# Editing an antibody against a zebrafish CobW domain

The target is the CobW C-terminal domain of zinc-regulated GTPase metalloprotein activator 1 from Danio rerio.

Target sequence: TITFEVPGSVSEDLLNIFIQELLWEKTFKNKAGLPMTVIRLKGILSLQQKQKKVMLQGVHELYELEETPEFWADQEPRLNRLVFIGRNLDGEILKKEFIS

Starting antibody Fv, with heavy (HC) and light (LC) chains each numbered sequentially: VH: QVQLVQSGAEVKKPGASVKVSCKASGYTFSRRVVHWVRQAPGQGLEWMGYIYAKTGLTKYNEKFRGKATMTSDTSASTAYMELSSLRSDDTAVYYCARDSSMVFLLIYWGQGTTVTVSS VL: DIVMTQSPSTLSASVGDRVTITCKASQDIRTDLAWYQQKPGKAPKLLISDASTLQSGVPSRFSGSGSGTEFTLTISSLQPDDFATYFCQQYYSLPLTFGQGTKLEIK

Here is the predicted structure of the unmutated complex.
């Protein structure tokens, strides 16, 4: 299980590309050169232009982004928390790909 | 390490077309989008759109819809932008760029391609 | 489209001066604001993201502030290398839009 947090809000367009590359195309590899296989993906995200927290849920190659009823409060820092469950995962590589 | 290298300067007559290339290296080209940005002489910067290299999915600034056509060749790690029906006001430097940080923050830029349209 | 308005358009200053460039957005963009430096014949260089986050390798004399609709770029003590044109850019929504630029000239 890999978990990381990234502050700020993210573009829905770019987020979808990242998830598709991770789940569908499987183009991420660990330091040993082995493909990372994600079985389950969970997240609470701050998307640009959205005032509500967005839930990410993924199982194998299926995923969904859905607004939750909970709003980001005015003083609450926006952040993105992601949880990856699978095989051959490297959290440093995944986080780097997410933020760079 | 991330590098975008663009094709050379072009001089064209009105009515012609031009295709500018942007060769990427230092990252997995198919995983990212490539943006195109225009800068007319002595002017500011205008975002033209992006292309997602893997699928060819594009998003255009409405101002350039019909004028610009963006394509890509993932086997060559190269993005292309074609301008059609050139007019003198299409004279500009055209940049390709890559975003960063899960936002459309343009951190890596090509060197620019000058397109001059004159009669 | 979100309109970004910079002021001033041209700024004359001397080495050692403190300068401030202002950028105003036509709507709330929170902190999704970048500052770029561009020298003649060169591509823009990213200096600041998220309104105030200094990019790696950018001298600490550069700083940014603001949120919502009003943003500033400050250079605390100008160096010869800082004479260039500066642009703000919002990345809150598409289309991405830039300010018209501020040319910083040596006095």
């Amino acid at each position: 299980t890999i978990t990381f947090e990234v502050p700020g809000s993210v573009s829905e367009d770019l987020l979808n590309i990242f998830i598709q590359e991770l789940l569908w195309e499987k183009t991420f590899k660990n330091k040993a050169g082995l493909p990372m296989t994600v079985i389950r993906l969970k997240g609470i995200l701050s998307l640009q232009q959205k005032q509500k927290k967005v839930m990410l849920q993924g199982v194998h190659e299926l995923y969904e982004l859905e607004e939750t009823p909970e709003f980001w409060a005015d003083q609450e820092p926006r952040l993105n928390r992601l949880v990856f469950i699978g095989r051959n995962l490297d959290g440093e590589i995944l986080k780097k790909e997410f933020i760079s | 390490q991330v590098q975008l290298v663009q094709s050379g300067a072009e001089v064209k007559k009105p009515g012609a077309s031009v295709k500018v290339s942007c060769k990427a290296s230092g990252y997995t080209f198919s995983r990212r989008v490539v943006h195109w940005v225009r800068q007319a002489p002595g002017q500011g910067l205008e975002w033209m759109g992006y292309i997602y290299a893997k699928t060819g999915l594009t998003k255009y600034n409405e101002k350039f819809r019909g004028k610009a056509t963006m394509t890509s060749d993932t086997s060559a790690s190269t993005a292309y932008m074609e301008l059609s029906s050139l007019r003198s006001d299409d004279t500009a430097v055209y940049y390709c760029a890559r975003d960063s940080s899960m936002v459309f923050l343009l951190i890596y830029w090509g060197q620019g391609t000058t397109v001059t349209v004159s009669s | 489209d979100i309109v970004m308005t910079q002021s001033p358009s041209t700024l004359s200053a001397s080495v050692g001066d403190r300068v401030t460039i202002t950028c105003k957005a036509s709507q709330d963009i929170r902190t999704d604001l970048a500052w770029y430096q561009q020298k003649p014949g060169k591509a823009p260089k990213l200096l600041i993201s998220d309104a105030s986050t200094l990019q790696s390798g950018v001298p600490s004399r550069f700083s940014g502030s603001g949120s919502g609709t009003e943003f500033t770029l400050t250079i605390s003590s100008l160096q010869p290398d800082d004479f260039a044109t500066y642009f703000c850019q919002q990345y809150y929504s598409l289309p991405l839009t830039f300010g018209q630029g501020t040319k910083l000239e040596i006095k």

All structures and outcomes here are computed predictions, untested by experiment.

## Design 1

HC Arg31 touches target Glu21, Thr27, Phe28 and Glu97, and HC Met102 lies against target Val10, Leu14, Leu15, Phe18 and Phe98. HC Ser100 and Val103 make little contact. What happens on changing HC arginine 31 to alanine, serine 100 to threonine, methionine 102 to valine and valine 103 to threonine?

Result: The rank is about the same, so the starting antibody remains the incumbent. HC Ala31 touches only target Glu21, while HC Val102 keeps most of the hydrophobic packing and HC Thr100 meets target Ser100. Gains may offset losses.

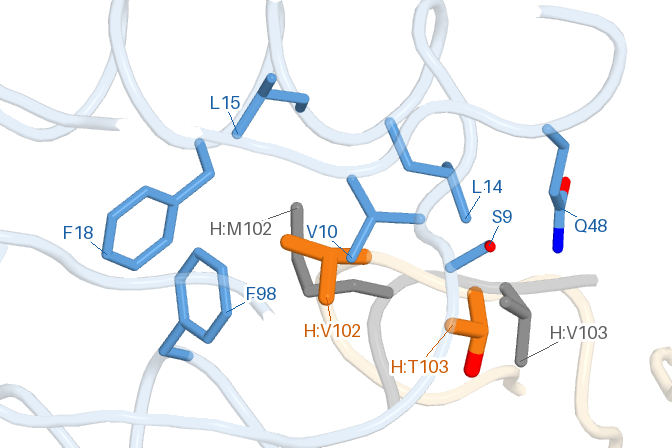
HC methionine 102 to valine and valine 103 to threonine, old side chains gray and new orange, with target residues including Val10 and Phe18 in blue. Each close-up shows one of several predicted models, with close polar atoms joined by dashes; the discussion ignores those that don't recur across predictions.

## Design 2

HC Tyr52 rests on target Ile17 and hydrogen-bonds to target Glu21, which HC Arg31 touches and HC Ser30 grazes. What about HC serine 30 to asparagine, arginine 31 to lysine, tyrosine 52 to threonine and valine 103 to histidine?

Result: The design ranks far lower and cannot be placed reliably on the target. Losing the tyrosine's reach is one possible cause.

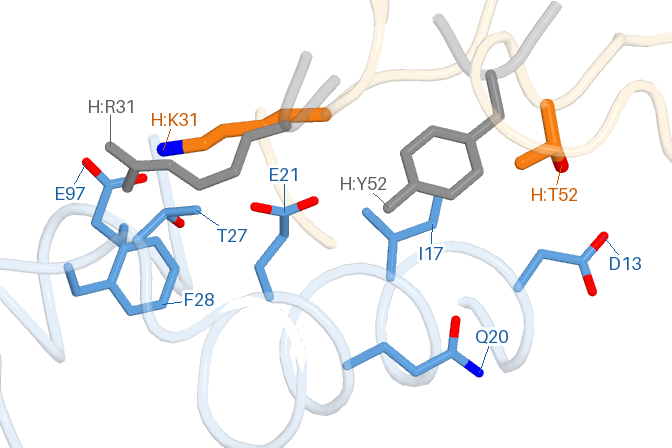
HC arginine 31 to lysine and tyrosine 52 to threonine, with target Ile17, Glu21 and Glu97.

## Design 3

HC Val33 sits against target Leu14. How does HC valine 33 to leucine fare?

Result: The edit is computed to be unfavorable. Leucine also reaches target Ile17, but hydrogen bonds from HC Arg31 to target Thr27 and HC Tyr50 to target Asp13 disappear. The extra bulk may displace its neighbors.

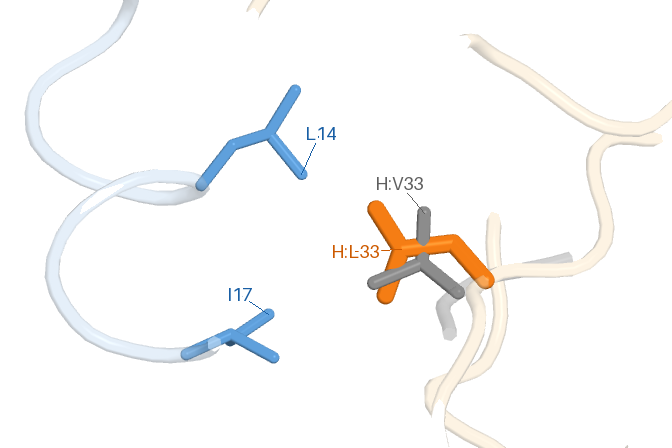
HC valine 33 to leucine, with target Leu14 and Ile17.

## Design 4

HC Arg31 forms a salt bridge with target Glu97, HC Phe104 covers target Ser11, Asp13 and Leu14, and LC Ser93 touches target Gln49. What follows from HC arginine 31 to aspartate, HC phenylalanine 104 to tryptophan and LC serine 93 to aspartate?

Result: It ranks far lower, with an uncertain pose. Aspartate near target Glu21 and Glu97 would plausibly be repelled, though the other edits may contribute.

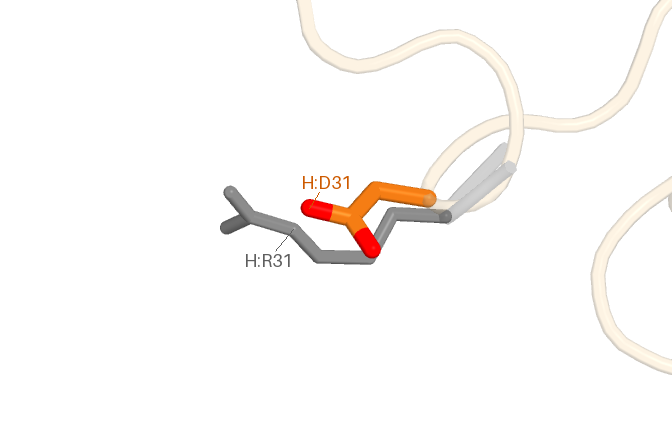
HC arginine 31 to aspartate, with the old binder laid onto the new pose.

## Design 5

HC Arg31 offers both charge and packing around target Glu21, Thr27, Phe28 and Glu97. What does HC arginine 31 to histidine do alone?

Result: The rank barely moves, and the incumbent stays. Histidine hydrogen-bonds to target Glu21 and Thr27 and leans on target Phe28, perhaps compensating for the lost salt bridge.

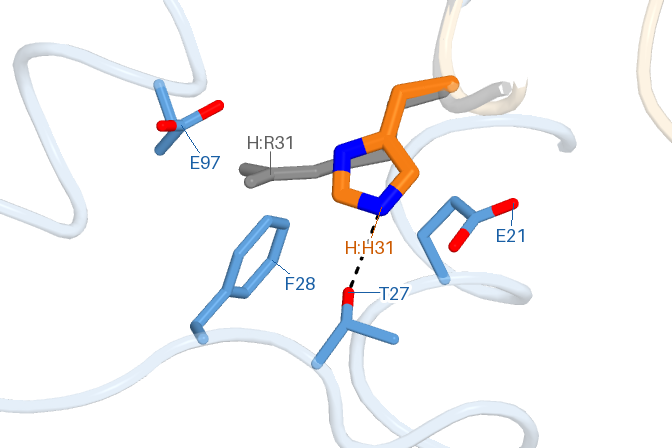
HC arginine 31 to histidine, with target Glu21, Thr27, Phe28 and Glu97.

## Design 6

HC Lys59 pairs with target Asp13, which HC Phe104 also touches. LC Arg30 lies against the like-charged target Arg78, and LC Tyr92 against target Gln49. Where do HC lysine 59 to asparagine and phenylalanine 104 to valine, with LC arginine 30 to tyrosine and tyrosine 92 to isoleucine, lead?

Result: The set is computed to be strongly unfavorable, leaving no dependable model of the complex. Removing a salt bridge and aromatic packing together may cost too much.

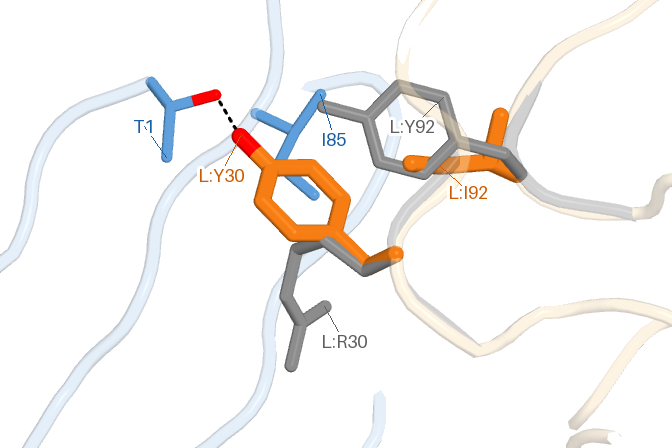
LC arginine 30 to tyrosine and tyrosine 92 to isoleucine, with target Thr1 and Ile85 and the old binder laid onto the new pose.

## Design 7

HC Val33 and Asp99 touch target Leu14, while LC Arg30 and Ser93 meet target Arg78 and Gln49, respectively. What of HC valine 33 to tyrosine and aspartate 99 to valine, plus LC arginine 30 to phenylalanine and serine 93 to histidine?

Result: This ranks far lower, and its placement is unresolved. Crowding at HC position 33 would fit design 3, but no edit is isolated.

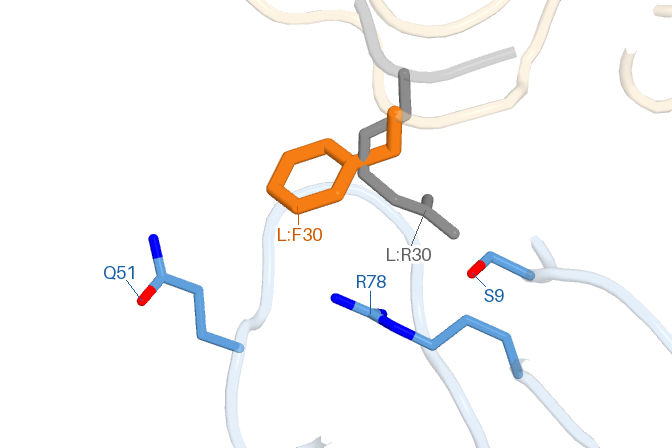
LC arginine 30 to phenylalanine, with target Ser9, Gln51 and Arg78.

## Design 8

HC Lys59 forms a salt bridge with target Asp13. How does HC lysine 59 to histidine compare?

Result: It ranks lower. Histidine only grazes target Asp13, and some packing on target Leu14 is lost. Shorter and mostly neutral, it probably cannot replace the charge pair.

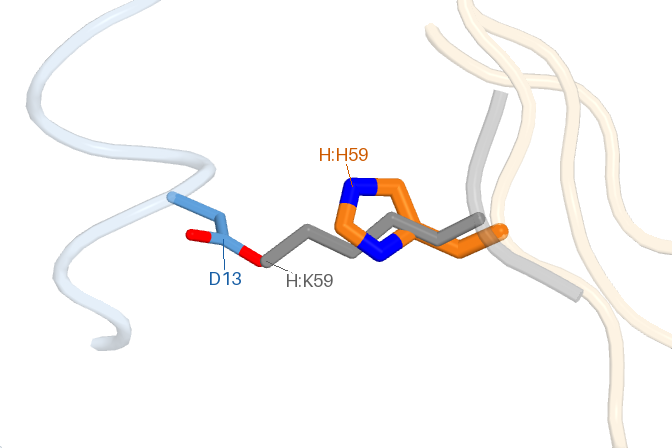
HC lysine 59 to histidine, with target Asp13.

## Design 9

HC Asp99 touches target Leu14 and HC Met102 fills the hydrophobic patch, beside the loosely engaged HC Val103. What comes of HC aspartate 99 to asparagine, methionine 102 to arginine and valine 103 to threonine?

Result: The combination is computed to be unfavorable. HC Arg102 reaches the backbone of target Pro7 but leaves target Leu14, Leu15 and Phe18. A charge likely suits this patch poorly.

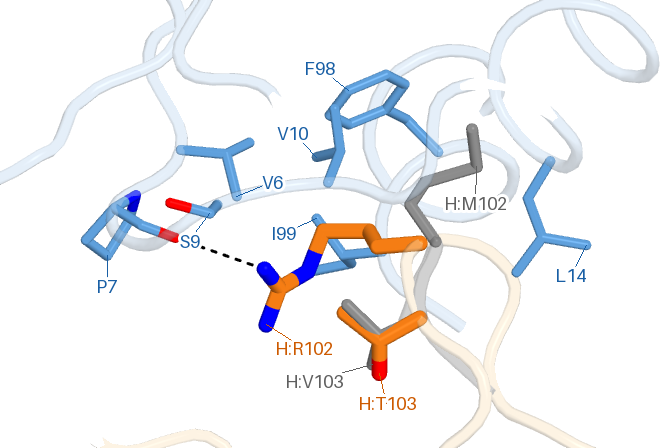
HC methionine 102 to arginine and valine 103 to threonine, with target Pro7, Val10 and Phe98.

## Design 10

HC Lys54 pairs with target Glu21 and Glu25, HC Met102 and Phe104 share target Leu14, and LC Asp32 hydrogen-bonds to target Gln48. What happens with HC lysine 54 to arginine, methionine 102 to valine and phenylalanine 104 to tyrosine, plus LC aspartate 32 to asparagine?

Result: The design ranks far higher and becomes the incumbent. HC Arg54 keeps the salt bridges, HC Val102 holds the patch, HC Tyr104 adds a hydrogen bond to target Asp13, and LC Asn32 rests against target Gln48. HC Ser101 and Val103 gain packing too. The loop may seat better, though no single edit can be credited.

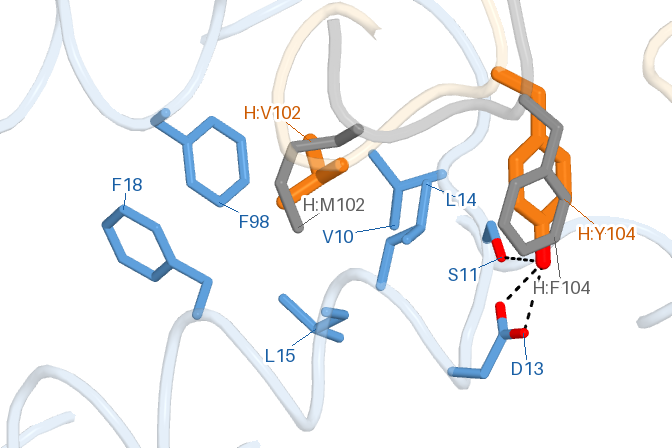
HC methionine 102 to valine and phenylalanine 104 to tyrosine, with target Val10, Asp13, Leu14 and Phe98.

## Design 11

HC Arg54 pairs with target Glu21 and Glu25, HC Ser101 contacts target Glu97 and Phe98, and HC Val102 and Val103 touch target Val10. How do HC arginine 54 to lysine, serine 101 to alanine, valine 102 to methionine and valine 103 to threonine fare?

Result: Together they rank lower. The salt bridges persist, but HC Lys54 loses packing against target Glu25, as does HC Thr103 against target Val10. The two reversions may undo part of the closer fit.

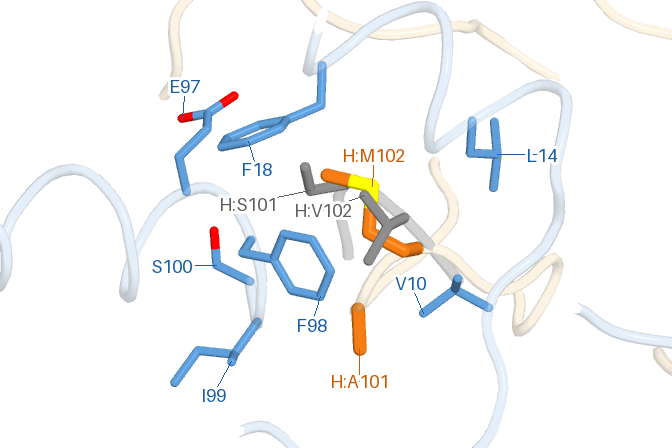
HC valine 102 to methionine and serine 101 to alanine, with target Val10, Phe18 and Phe98.

## Design 12

HC Arg31 and Arg32 both pair with target Glu97. LC Tyr92 contacts target Gln49, which LC Ser93 now only brushes. What about HC arginine 31 to lysine and arginine 32 to leucine, with LC tyrosine 92 to asparagine and serine 93 to leucine?

Result: These edits are computed to be strongly unfavorable. The salt bridges to target Glu97 vanish, HC Leu32 finds no lasting partner, and LC Asn92 largely disengages. Packing between LC Leu93 and target Gln49 apparently cannot compensate.

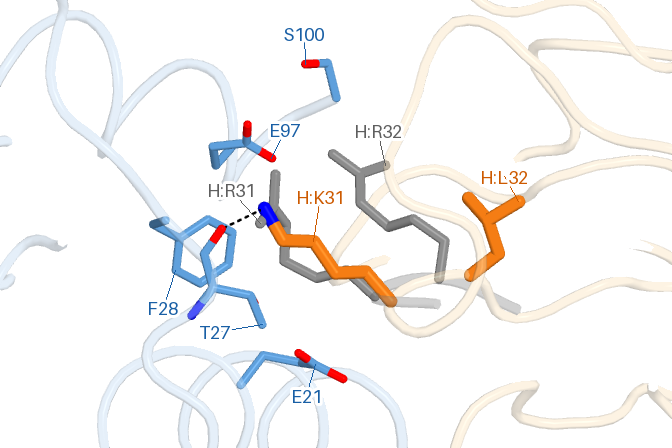
HC arginine 31 to lysine and arginine 32 to leucine, with target Thr27, Glu97 and Ser100.

## Design 13

HC Arg31 and Tyr52 contact target Glu21, and HC Tyr50 hydrogen-bonds to target Asp13. What follows from HC arginine 31 to aspartate, tyrosine 50 to asparagine and tyrosine 52 to aspartate?

Result: The design ranks far lower, without a trustworthy pose. Added acids facing an acidic surface, along with the lost rings, are a likely reason.

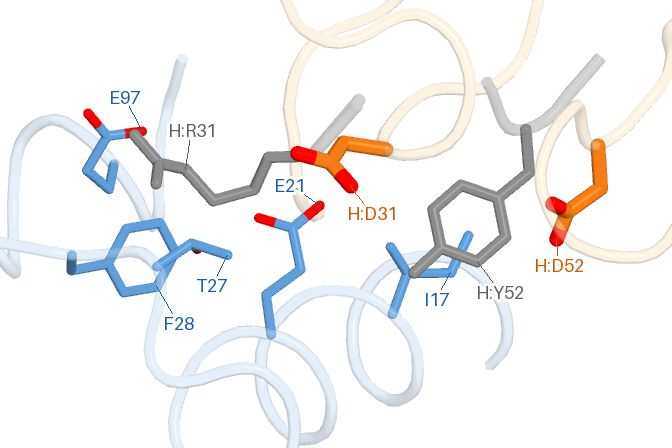
HC arginine 31 and tyrosine 52, each to aspartate, with target Ile17, Glu21 and Glu97.

## Design 14

HC Ser100 skims target Phe98, Ile99 and Ser100. What does HC serine 100 to threonine do alone?

Result: It ranks slightly higher and becomes the incumbent. Threonine packs against target Ser100, which also gains a backbone hydrogen bond with HC Ser101. The added methyl group may steady the loop.

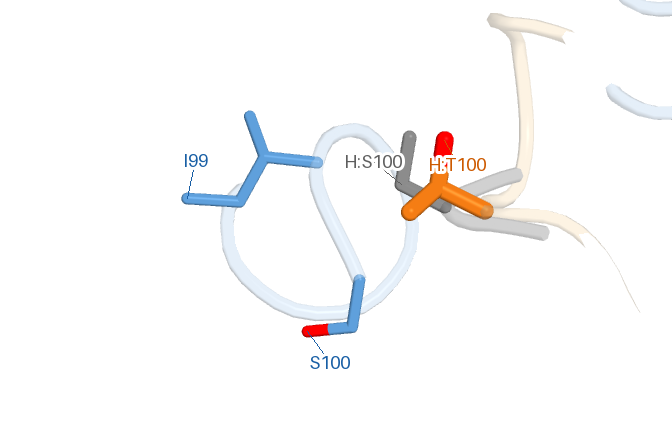
HC serine 100 to threonine, with target Ile99 and Ser100.

## Design 15

HC Asp99 now only grazes target Leu14, HC Ser101 hydrogen-bonds to the backbone of target Glu97, and HC Val103 touches target Val10. Where do HC aspartate 99 to asparagine, serine 101 to alanine and valine 103 to threonine lead?

Result: The trio is computed to be slightly favorable and is carried forward. HC Ala101 and Thr103 keep the packing on target Phe98 and Val10. The LC gains hydrogen bonds to target Ser9, Leu47 and Gln49, while HC Tyr104 loses those to target Ser11 and Asp13. This mixed exchange offers no clear explanation.

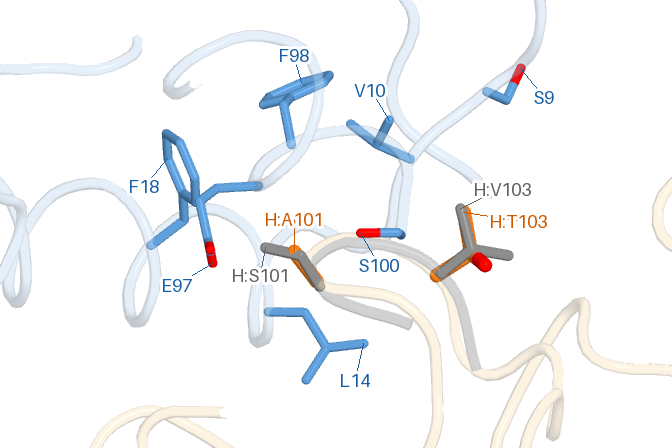
HC serine 101 to alanine and valine 103 to threonine, with target Val10, Glu97 and Phe98.

## Design 16

HC Thr103 rests on target Val10. What happens on reverting HC threonine 103 to valine?

Result: The design ranks about level with the incumbent, which stays. Valine makes the same contact, suggesting that the hydroxyl matters little.

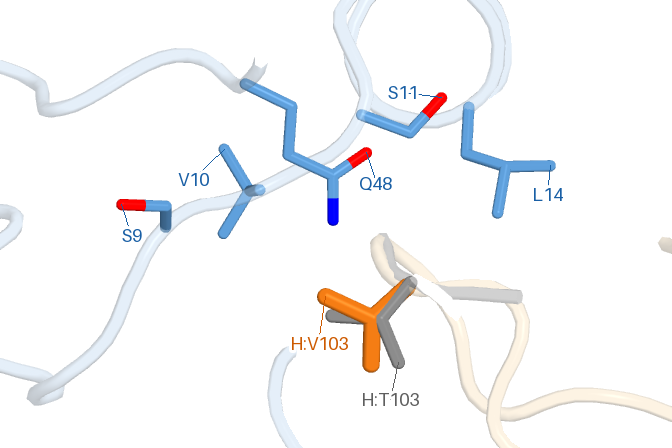
HC threonine 103 to valine, with target Ser9, Val10 and Leu14.

## Design 17

HC Ala101 touches target Phe98 and shares a backbone hydrogen bond with target Ser100. What about HC alanine 101 to serine?

Result: The edit is computed to be roughly neutral and is not kept. Serine regains its bond to the backbone of target Glu97 as HC Arg32 loses its own, possibly an even trade.

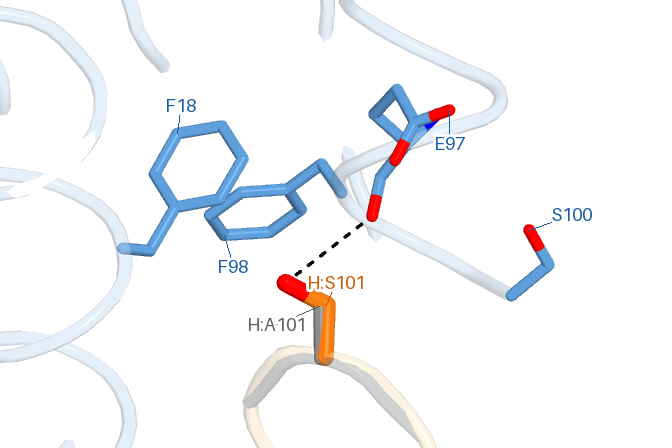
HC alanine 101 to serine, with target Glu97, Phe98 and Ser100.

## What the target wants

Design 15 is the overall best and ranks far higher than the start. It carries HC Arg54, Asn99, Thr100, Ala101, Val102, Thr103 and Tyr104, plus LC Asn32.

Final sequence: VH: QVQLVQSGAEVKKPGASVKVSCKASGYTFSRRVVHWVRQAPGQGLEWMGYIYARTGLTKYNEKFRGKATMTSDTSASTAYMELSSLRSDDTAVYYCARNTAVTYLLIYWGQGTTVTVSS VL: DIVMTQSPSTLSASVGDRVTITCKASQDIRTNLAWYQQKPGKAPKLLISDASTLQSGVPSRFSGSGSGTEFTLTISSLQPDDFATYFCQQYYSLPLTFGQGTKLEIK

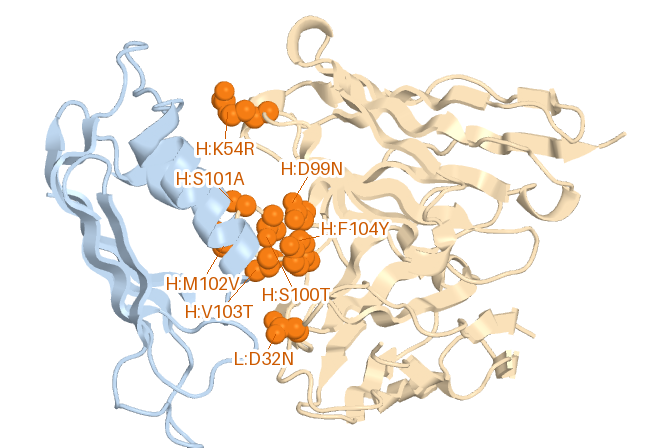
The final complex, target pale blue and binder pale orange, with side chains that differ from the start as orange spheres.

The predictions favor a nonpolar side chain such as valine at HC position 102, set against target Val10, Leu15, Phe18 and Phe98, with its backbone bonded to target Ser11. Nearby, threonine is slightly preferred at HC 100, while HC 101 accepts alanine or serine and HC 103 valine or threonine. The highest-ranking designs keep an aromatic ring at HC 104 over target Leu14.

Around this core, they favor positive charges and hydrogen-bond donors facing the target's acids: HC Arg31 and Arg32 at target Glu97, HC Tyr52 and Arg54 at target Glu21, and lysine over histidine at HC 59 near target Asp13. Histidine is tolerated at HC 31. LC Asn32, Tyr91 and Tyr92 complete the modelled interface at target Gln48 and Gln49.

The predictions argue against extra bulk at HC 33. On the evidence of combined edits only, they also disfavor acids at HC 31 or 52, arginine at HC 102, and giving up HC Arg32 or the contacting tyrosines.